# Mutations at the interface of a nanobody and a RelE/StbE toxin

The target was a bacterial mRNA interferase toxin of the RelE/StbE family, part of a type II toxin-antitoxin system. Its binding site spanned a β-sheet and adjoining residues, with hydrophobic I56, I67, F78 and M80 lying among polar and charged K7, H9, R58 and Q69.

Target sequence: MTPYRLKIHKHVKKFLLSLSPEWRNRFYDKLEILRQNPRDSKQLDIKPMQGAGDAIYRLRIGQYRLIYQVVDQELVIFLMTAGSRGDVYK

Starting nanobody: EVQLVESGGGLVQAGGSLRLSCAASGFTVSNSIMGWYRQAPGKQRVVVASIMPGDFIFYPDSVKGRFTISRDNAKNTVYLQMNSLKPEDTAVYYCAKIDPGGGEKVHWGQGTQVTVSS

Modelled complex:
């Protein structure tokens, strides 16, 4: 399967830089899996957003959430926002 | 209750421009993740622009440089300026509010048709 390109919103970049190196590495590991298959529910804790069909998902990594959008025709995943539970777009 | 009402669609020749408006009620657009999506017949609905609190903006490559999302917080309205339109931009365009909170859902408007003739 052709890997998707990640486009990362600056809010998500800021969030990743705020993490400890251990947590940041865990995120990078999960994001590599996501690039290979943005809907890999066997390896990732993902759920489609209600009402969004196949386009917008929530990825859970421990206490953190990442909202991402899949653009299949361009092989792009847009990482829209991330954060802890209840603070996902602070 | 969340309501989104799109307007400004129509028929335009290739190379032309349109401005879409999305009047929002029941929430504040400046505090929300908002987007424009489009759906051609038989295809999935796909993003053409997203805007987040703090005016963080995303465009897919297919529209980058041609489409501009903006908002007017005083009018609680989101806009999509579409320039250099092409026949492949023909679709129903939808305004969306993405709610990553407790409901984890997307709220959609009714859509507005954009048709670009060659």
């Amino acid at each position: 399967m052709t890997p998707y390109r990640l486009k990362i919103h600056k809010h998500v970049k800021k969030f990743l830089l705020s993490l400890s190196p251990e947590w940041r590495n865990r995120f990078y590991d999960k994001l590599e899996i996501l690039r290979q298959n943005p809907r890999d529910s066997k390896q990732l804790d993902i759920k489609p957003m209600q009402g969004a069909g196949d386009a917008i998902y929530r990825l859970r990594i421990g206490q953190y959430r990442l909202i991402y959008q899949v653009v299949d025709q361009e092989l792009v995943i847009f990482l829209m926002t991330a954060g802890s539970r209840g603070d996902v777009y602070k | 209750e969340v309501q989104l009402v799109e307007s400004g669609g129509g028929l335009v020749q290739a190379g032309g421009s349109l401005r879409l408006s999305c009047a929002a009620s029941g929430f504040t657009v400046s505090n929300s993740i908002m987007g424009w999506y489009r759906q051609a017949p038989g295809k999935q609905r796909v993003v053409v622009a997203s805007i987040m609190p703090g005016d963080f903006i995303f465009y897919p490559d297919s529209v980058k440089g041609r489409f501009t999302i903006s908002r007017d917080n005083a009018k609680n309205t989101v806009y999509l300026q579409m320039n250099s339109l092409k026949p492949e931009d023909t679709a129903v365009y939808y305004c969306a509010k993405i709610d990553p909170g407790g409901g984890e859902k997307v709220h959609w408007g009714q859509g507005t048709q954009v048709t670009v003739s060659s």

The structures and binding effects were model predictions, and experiments might show otherwise. Residues were numbered sequentially along each chain, without an antibody scheme. Each mutant was built from and compared with the best design so far, called the reference.

## F to E at position 56, V to A at position 106

This pair was predicted to boost binding and was carried forward. In CDR2, E56 still lay against target H9 and K10 and added a hydrogen bond to H9, plausibly suiting that polar, basic edge. In CDR3, A106 preserved the backbone hydrogen bond with target Q50 and the contact with A52.

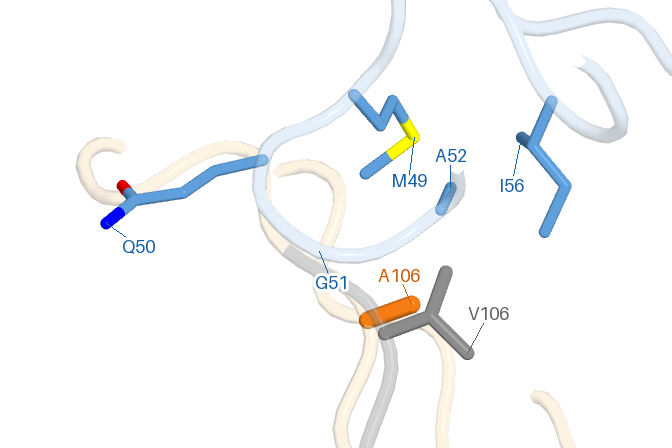
V to A at position 106 near target Q50 and A52, with the old side chain gray, the new orange and target residues blue. Each close-up shows one of several predicted models, with close polar atoms joined by dashes; a bond that most other predictions lack is treated as absent in the text.

## I to R at position 33, F to Y at position 58

Predicted binding diminished sharply. I33 had grazed target M80 and T81, while F58 had rested on target K7 and F78. The mutant could not be placed reliably, leaving the cause unresolved.

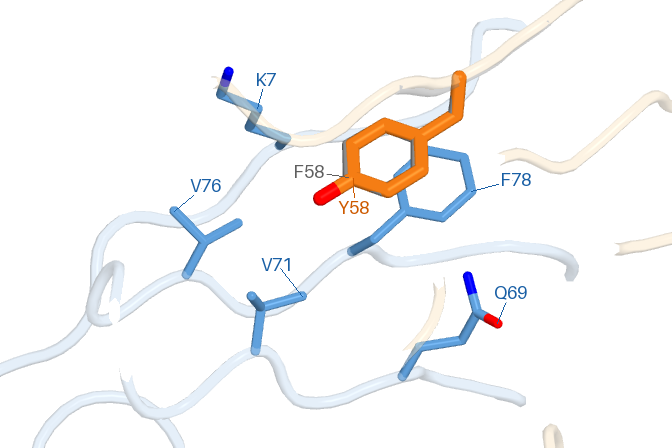
F to Y at position 58, overlaid on the earlier pose, near target K7 and F78.

## V to I at position 29, M to F at position 52, A to V at position 106

Together these mutations were predicted to boost binding, giving a new reference. Whereas M52 had touched only target H9, F52 also reached F78 and M80, suggesting that the ring covered this hydrophobic patch better. The restored V106 added contact with target M49, and position 29 stayed off the interface.

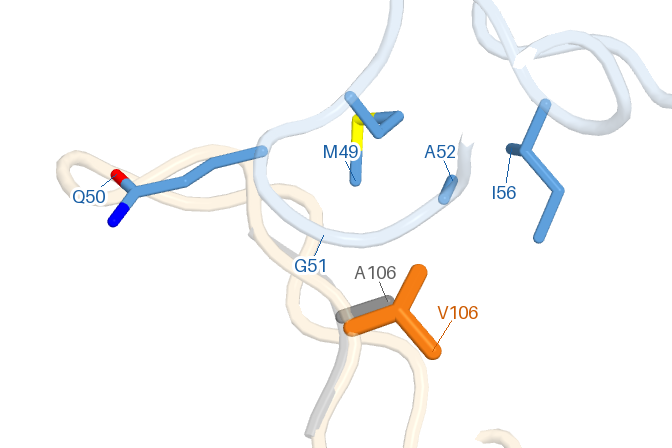
A to V at position 106 beside target M49, Q50 and A52.

## I to S at position 33, V to Q at position 106

The mutant was predicted to diminish binding greatly, and no dependable complex emerged. Both mutations put polar groups near nonpolar surface, which may have been costly where V106 had met target M49 and A52.

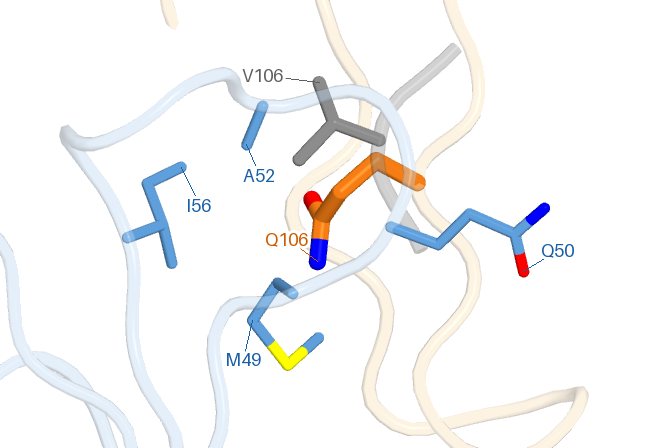
V to Q at position 106 near target M49 and A52.

## E to F at position 56, F to N at position 58

These mutations diminished predicted binding. F56 reached target F78 but gave up the hydrogen bond to H9. N58 still touched target F78 and hydrogen-bonded to K7, yet binder D61 lost its salt bridge to that lysine. The gains apparently did not cover the losses.

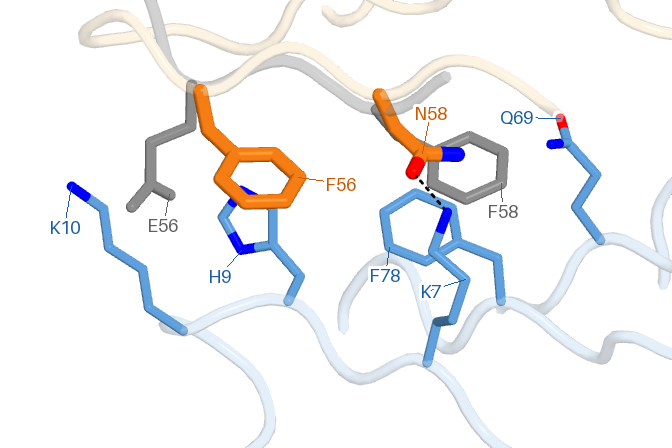
E to F at position 56 and F to N at position 58, with target K7, H9 and F78.

## F to Y at position 52, F to L at position 58, K to N at position 105

A large loss of binding was predicted. Y52 traded contact with target F78 for a hydrogen bond to the M80 backbone, L58 no longer reached target K7, and N105 only brushed target Q50. Thinner packing at all three positions may have contributed.

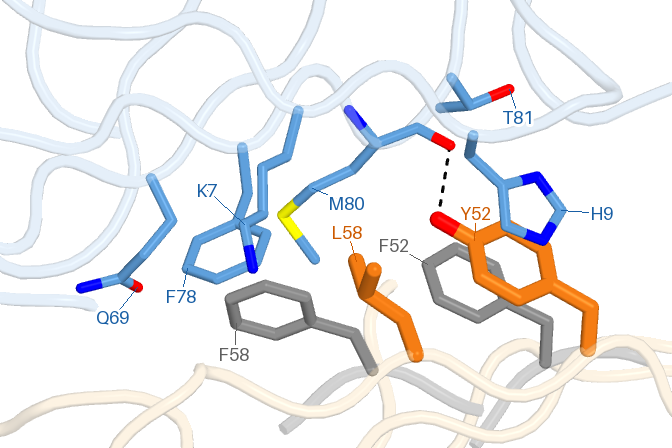
F to Y at position 52 and F to L at position 58, with target K7, F78 and M80.

## F to E at position 52, E to F at position 56

Exchanging these residues was predicted to diminish binding severely. Both then touched only target H9: position 52 lost target F78 and M80, and position 56 lost target K10 and its hydrogen bond. Ring and carboxylate seemed to need their separate surroundings.

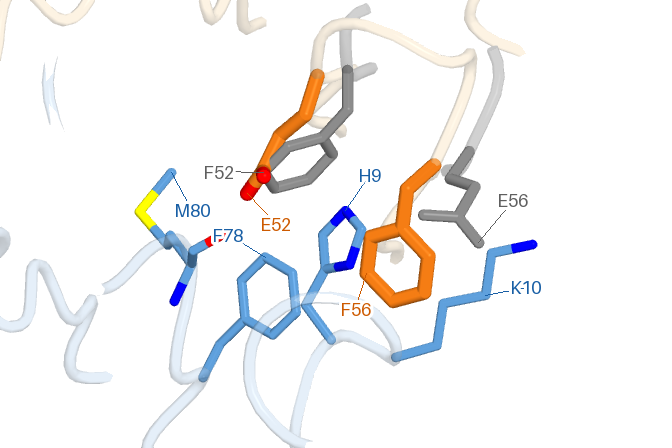
F to E at position 52 and E to F at position 56, around target H9.

## E to W at position 56, G to W at position 101, E to P at position 104

Modelled binding diminished. W56 added contact with target F78, and W101 reached target R65, A82 and G83. However, the hydrogen bond to target H9 and the salt bridge to target R58 vanished with the glutamates, suggesting that bulk could not replace polar pairing.

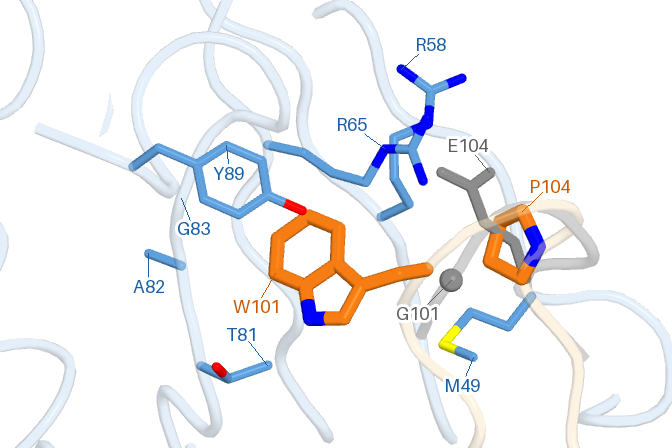
G to W at position 101 and E to P at position 104, near target R58 and R65.

## F to Y at position 58, G to F at position 101, E to K at position 104

This combination was also predicted to diminish binding. F101 spread over target R65, T81, A82, G83 and D87, but Y58 lost target K7. K104 kept only its backbone bond with target Q50, and its positive charge probably suited the nearby target arginines poorly.

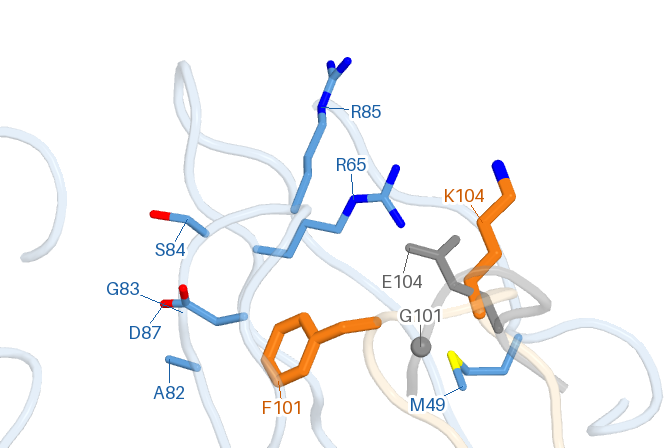
G to F at position 101 and E to K at position 104, near target M49 and R65.

## I to L at position 33, F to Y at position 58

The prediction was for greatly diminished binding. L33, like isoleucine, only skimmed target M80 and T81. Y58 again lost target K7, while links from binder S50 and D61 to target Q69 and R5, respectively, disappeared. The added hydroxyl may have disturbed this region.

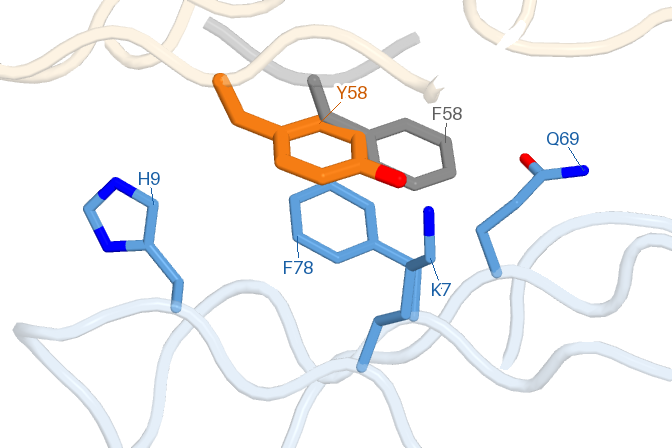
F to Y at position 58 among target K7, Q69 and F78.

## F to V at position 52, G to A at position 102

Binding was predicted to diminish. The shorter V52 retained target H9 but fell short of F78 and M80. Position 102 made no lasting contact before or after, so the missing ring was the likelier cause.

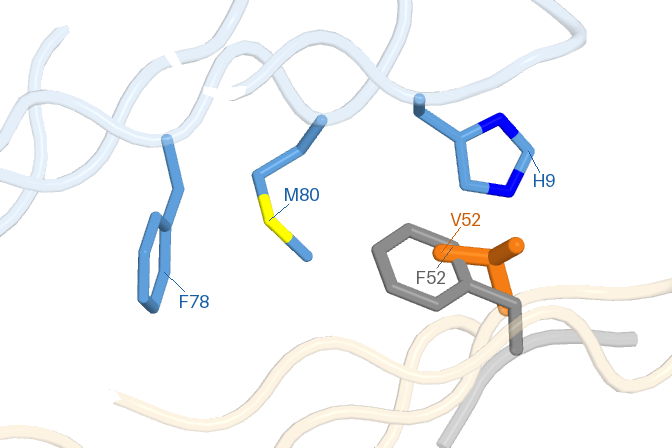
F to V at position 52 beside target H9, F78 and M80.

## F to H at position 52, G to D at position 102, E to D at position 104

This mutant showed diminished predicted binding. H52 hydrogen-bonded to target H9 and the M80 backbone but surrendered hydrophobic contact with F78 and M80, possibly the decisive cost. D104 formed salt bridges with both target R58 and R65, while D102 found no steady partner.

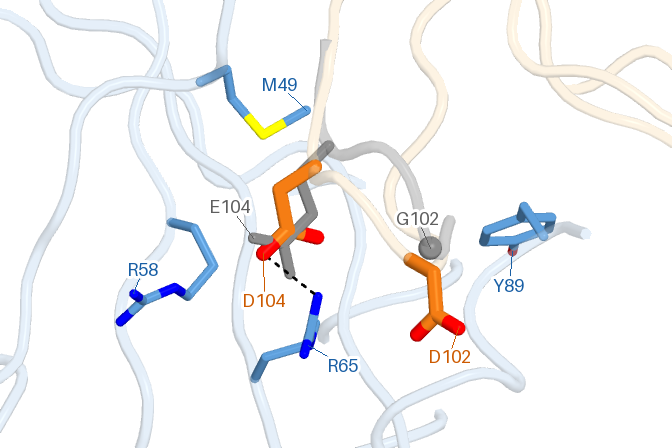
G to D at position 102 and E to D at position 104, near target R58 and R65.

## F to Y at position 58, P to I at position 100

Computed binding fell steeply. I100 met target I67, T81 and V88 just as proline had, and Y58 once more lost target K7. These modest contact changes did not explain so large an effect.

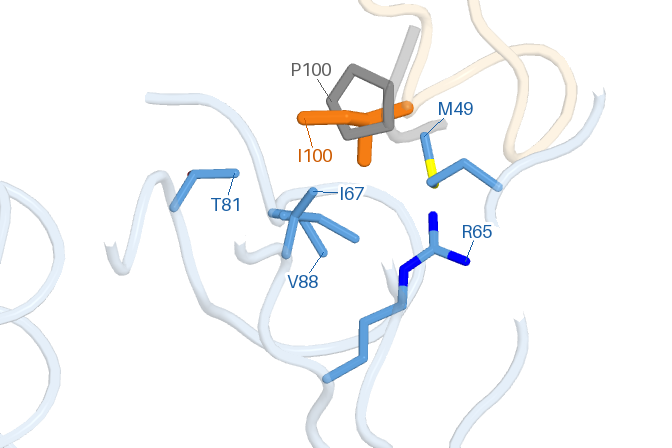
P to I at position 100 beside target I67, T81 and V88.

## F to L at position 52, G to W at position 101, V to K at position 106

These mutations were predicted to diminish binding markedly. K106 touched target I56 instead of M49 and A52, and its backbone bond with target Q50 was gone. L52 lost target F78. New contacts from W101 to target R65, G83 and V88 apparently could not compensate.

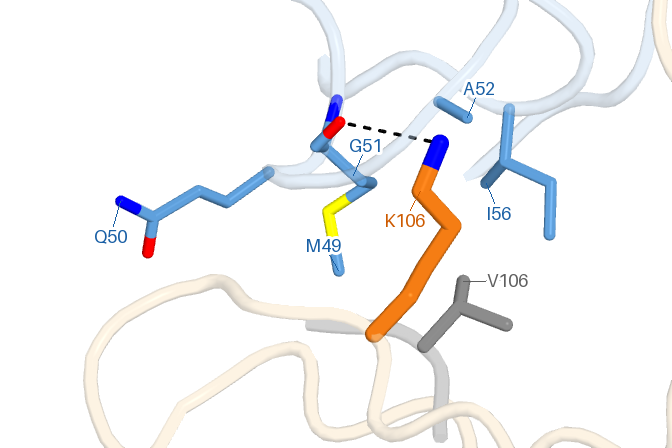
V to K at position 106 near target Q50, A52 and I56.

## S to E at position 50, D to G at position 99, E to R at position 104

Predicted binding was much diminished, and the mutant's placement was uncertain. Binder S50 had hydrogen-bonded to target Q69, D99 had grazed target M49, and E104 had paired with target R58. An arginine facing R58 could have turned attraction into repulsion.

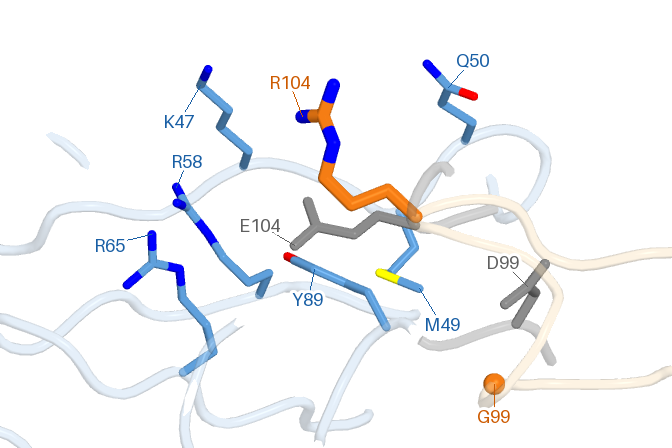
D to G at position 99 and E to R at position 104, near target M49 and R58.

## D to W at position 99, P to N at position 100, V to F at position 106

A steep decline in binding was predicted, with no trustworthy bound structure. Large rings may have crowded target M49, which both D99 and V106 had bordered, while polar asparagine replaced the proline that had lain on target I67 and V88.

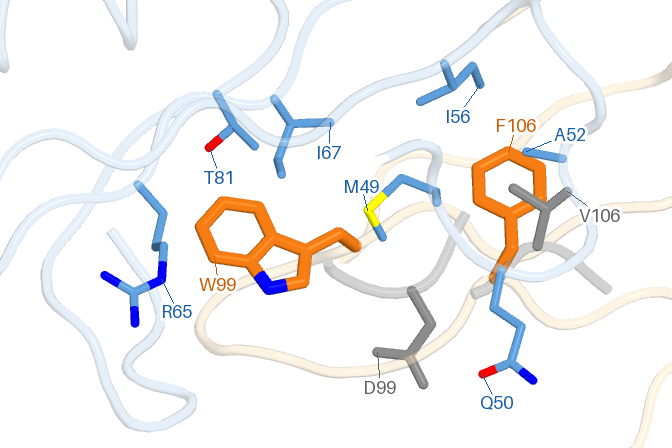
D to W at position 99 and V to F at position 106, near target M49 and A52.

## P to G at position 100, G to Y at position 102

This pair was predicted to boost binding and became the reference. G100 exchanged proline's side-chain contacts for a backbone hydrogen bond with target Y89, and Y102 lay against target R85. Binder I33 and P53 also gained contact with Y89, and binder S32 bonded to the target K90 backbone. Glycine's flexibility may have helped accommodate the target's C-terminal tail.

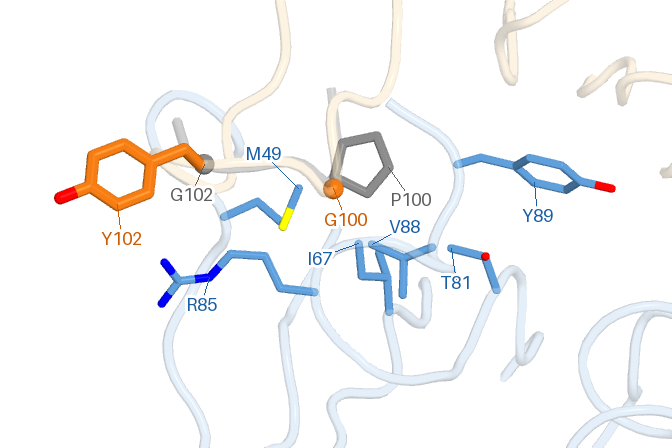
P to G at position 100 and G to Y at position 102, with target R85 and Y89.

## K to W at position 97, I to V at position 98, K to V at position 105

Modelled binding diminished greatly, and the nanobody adopted a different pose. I98 had lightly touched a broad patch including target I56, I67 and M80, whereas V98 only grazed target M49. W97 lost lysine's faint contact with target K90, although V105 retained target Q50. The rearrangement obscured individual contributions.

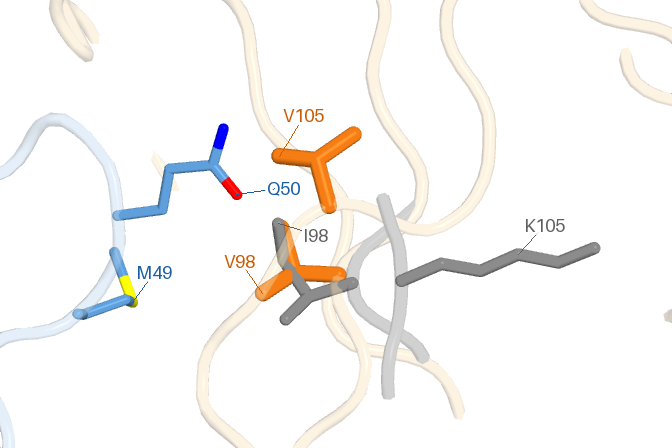
I to V at position 98 and K to V at position 105 near target M49 and Q50, with the old binder overlaid on the new pose.

## F to Q at position 52, Y to D at position 102

The mutant was predicted to diminish binding. D102 gained a salt bridge with target R85, and Q52 bonded to the target M80 backbone, but packing against F78 and M80 was lost. Polar contacts again seemed a poor substitute for the ring.

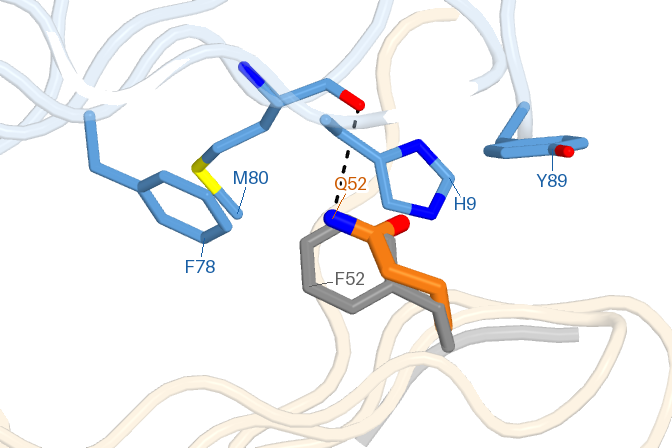
F to Q at position 52 beside target H9, F78 and M80.

## The final design and the target's preferences

The best design carried V to I at position 29, M to F at position 52, F to E at position 56, P to G at position 100 and G to Y at position 102. Its predicted binding far exceeded that of the starting nanobody, and its interface was modelled with confidence.

Final nanobody: EVQLVESGGGLVQAGGSLRLSCAASGFTISNSIMGWYRQAPGKQRVVVASIFPGDEIFYPDSVKGRFTISRDNAKNTVYLQMNSLKPEDTAVYYCAKIDGGYGEKVHWGQGTQVTVSS

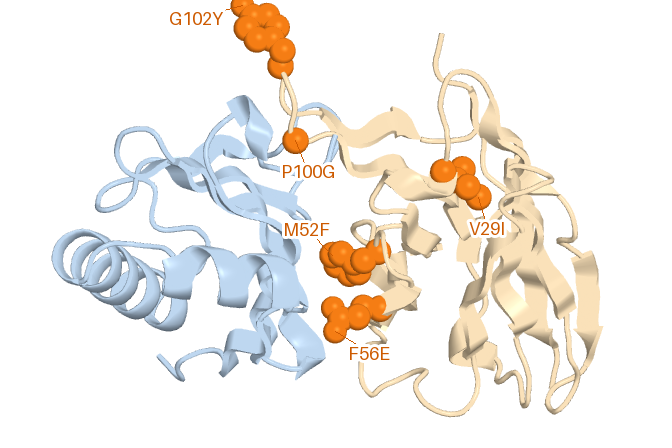
The final complex, with the target pale blue, the binder pale orange and side chains differing from the start as orange spheres.

Because no mutation was tested alone, each positional preference was an inference. In CDR2, the predictions favored phenylalanine at position 52 against target H9, F78 and M80, glutamate at 56 beside target H9 and K10, and phenylalanine at 58 on target F78. Binder Y37 and S50 supplied hydrogen bonds to target Q69.

In CDR3, they favored glycine at 100 with tyrosine at 102 along the target's tail, glutamate at 104 facing target R58 and R65, and a small nonpolar residue at 106 that preserved backbone pairing with target Q50.

They disfavored replacing either phenylalanine, even with tyrosine, reversing the charge at 104, or placing large residues at 101 or 106. Extra contacts gave no predicted advantage in mutants that also gave up these anchors.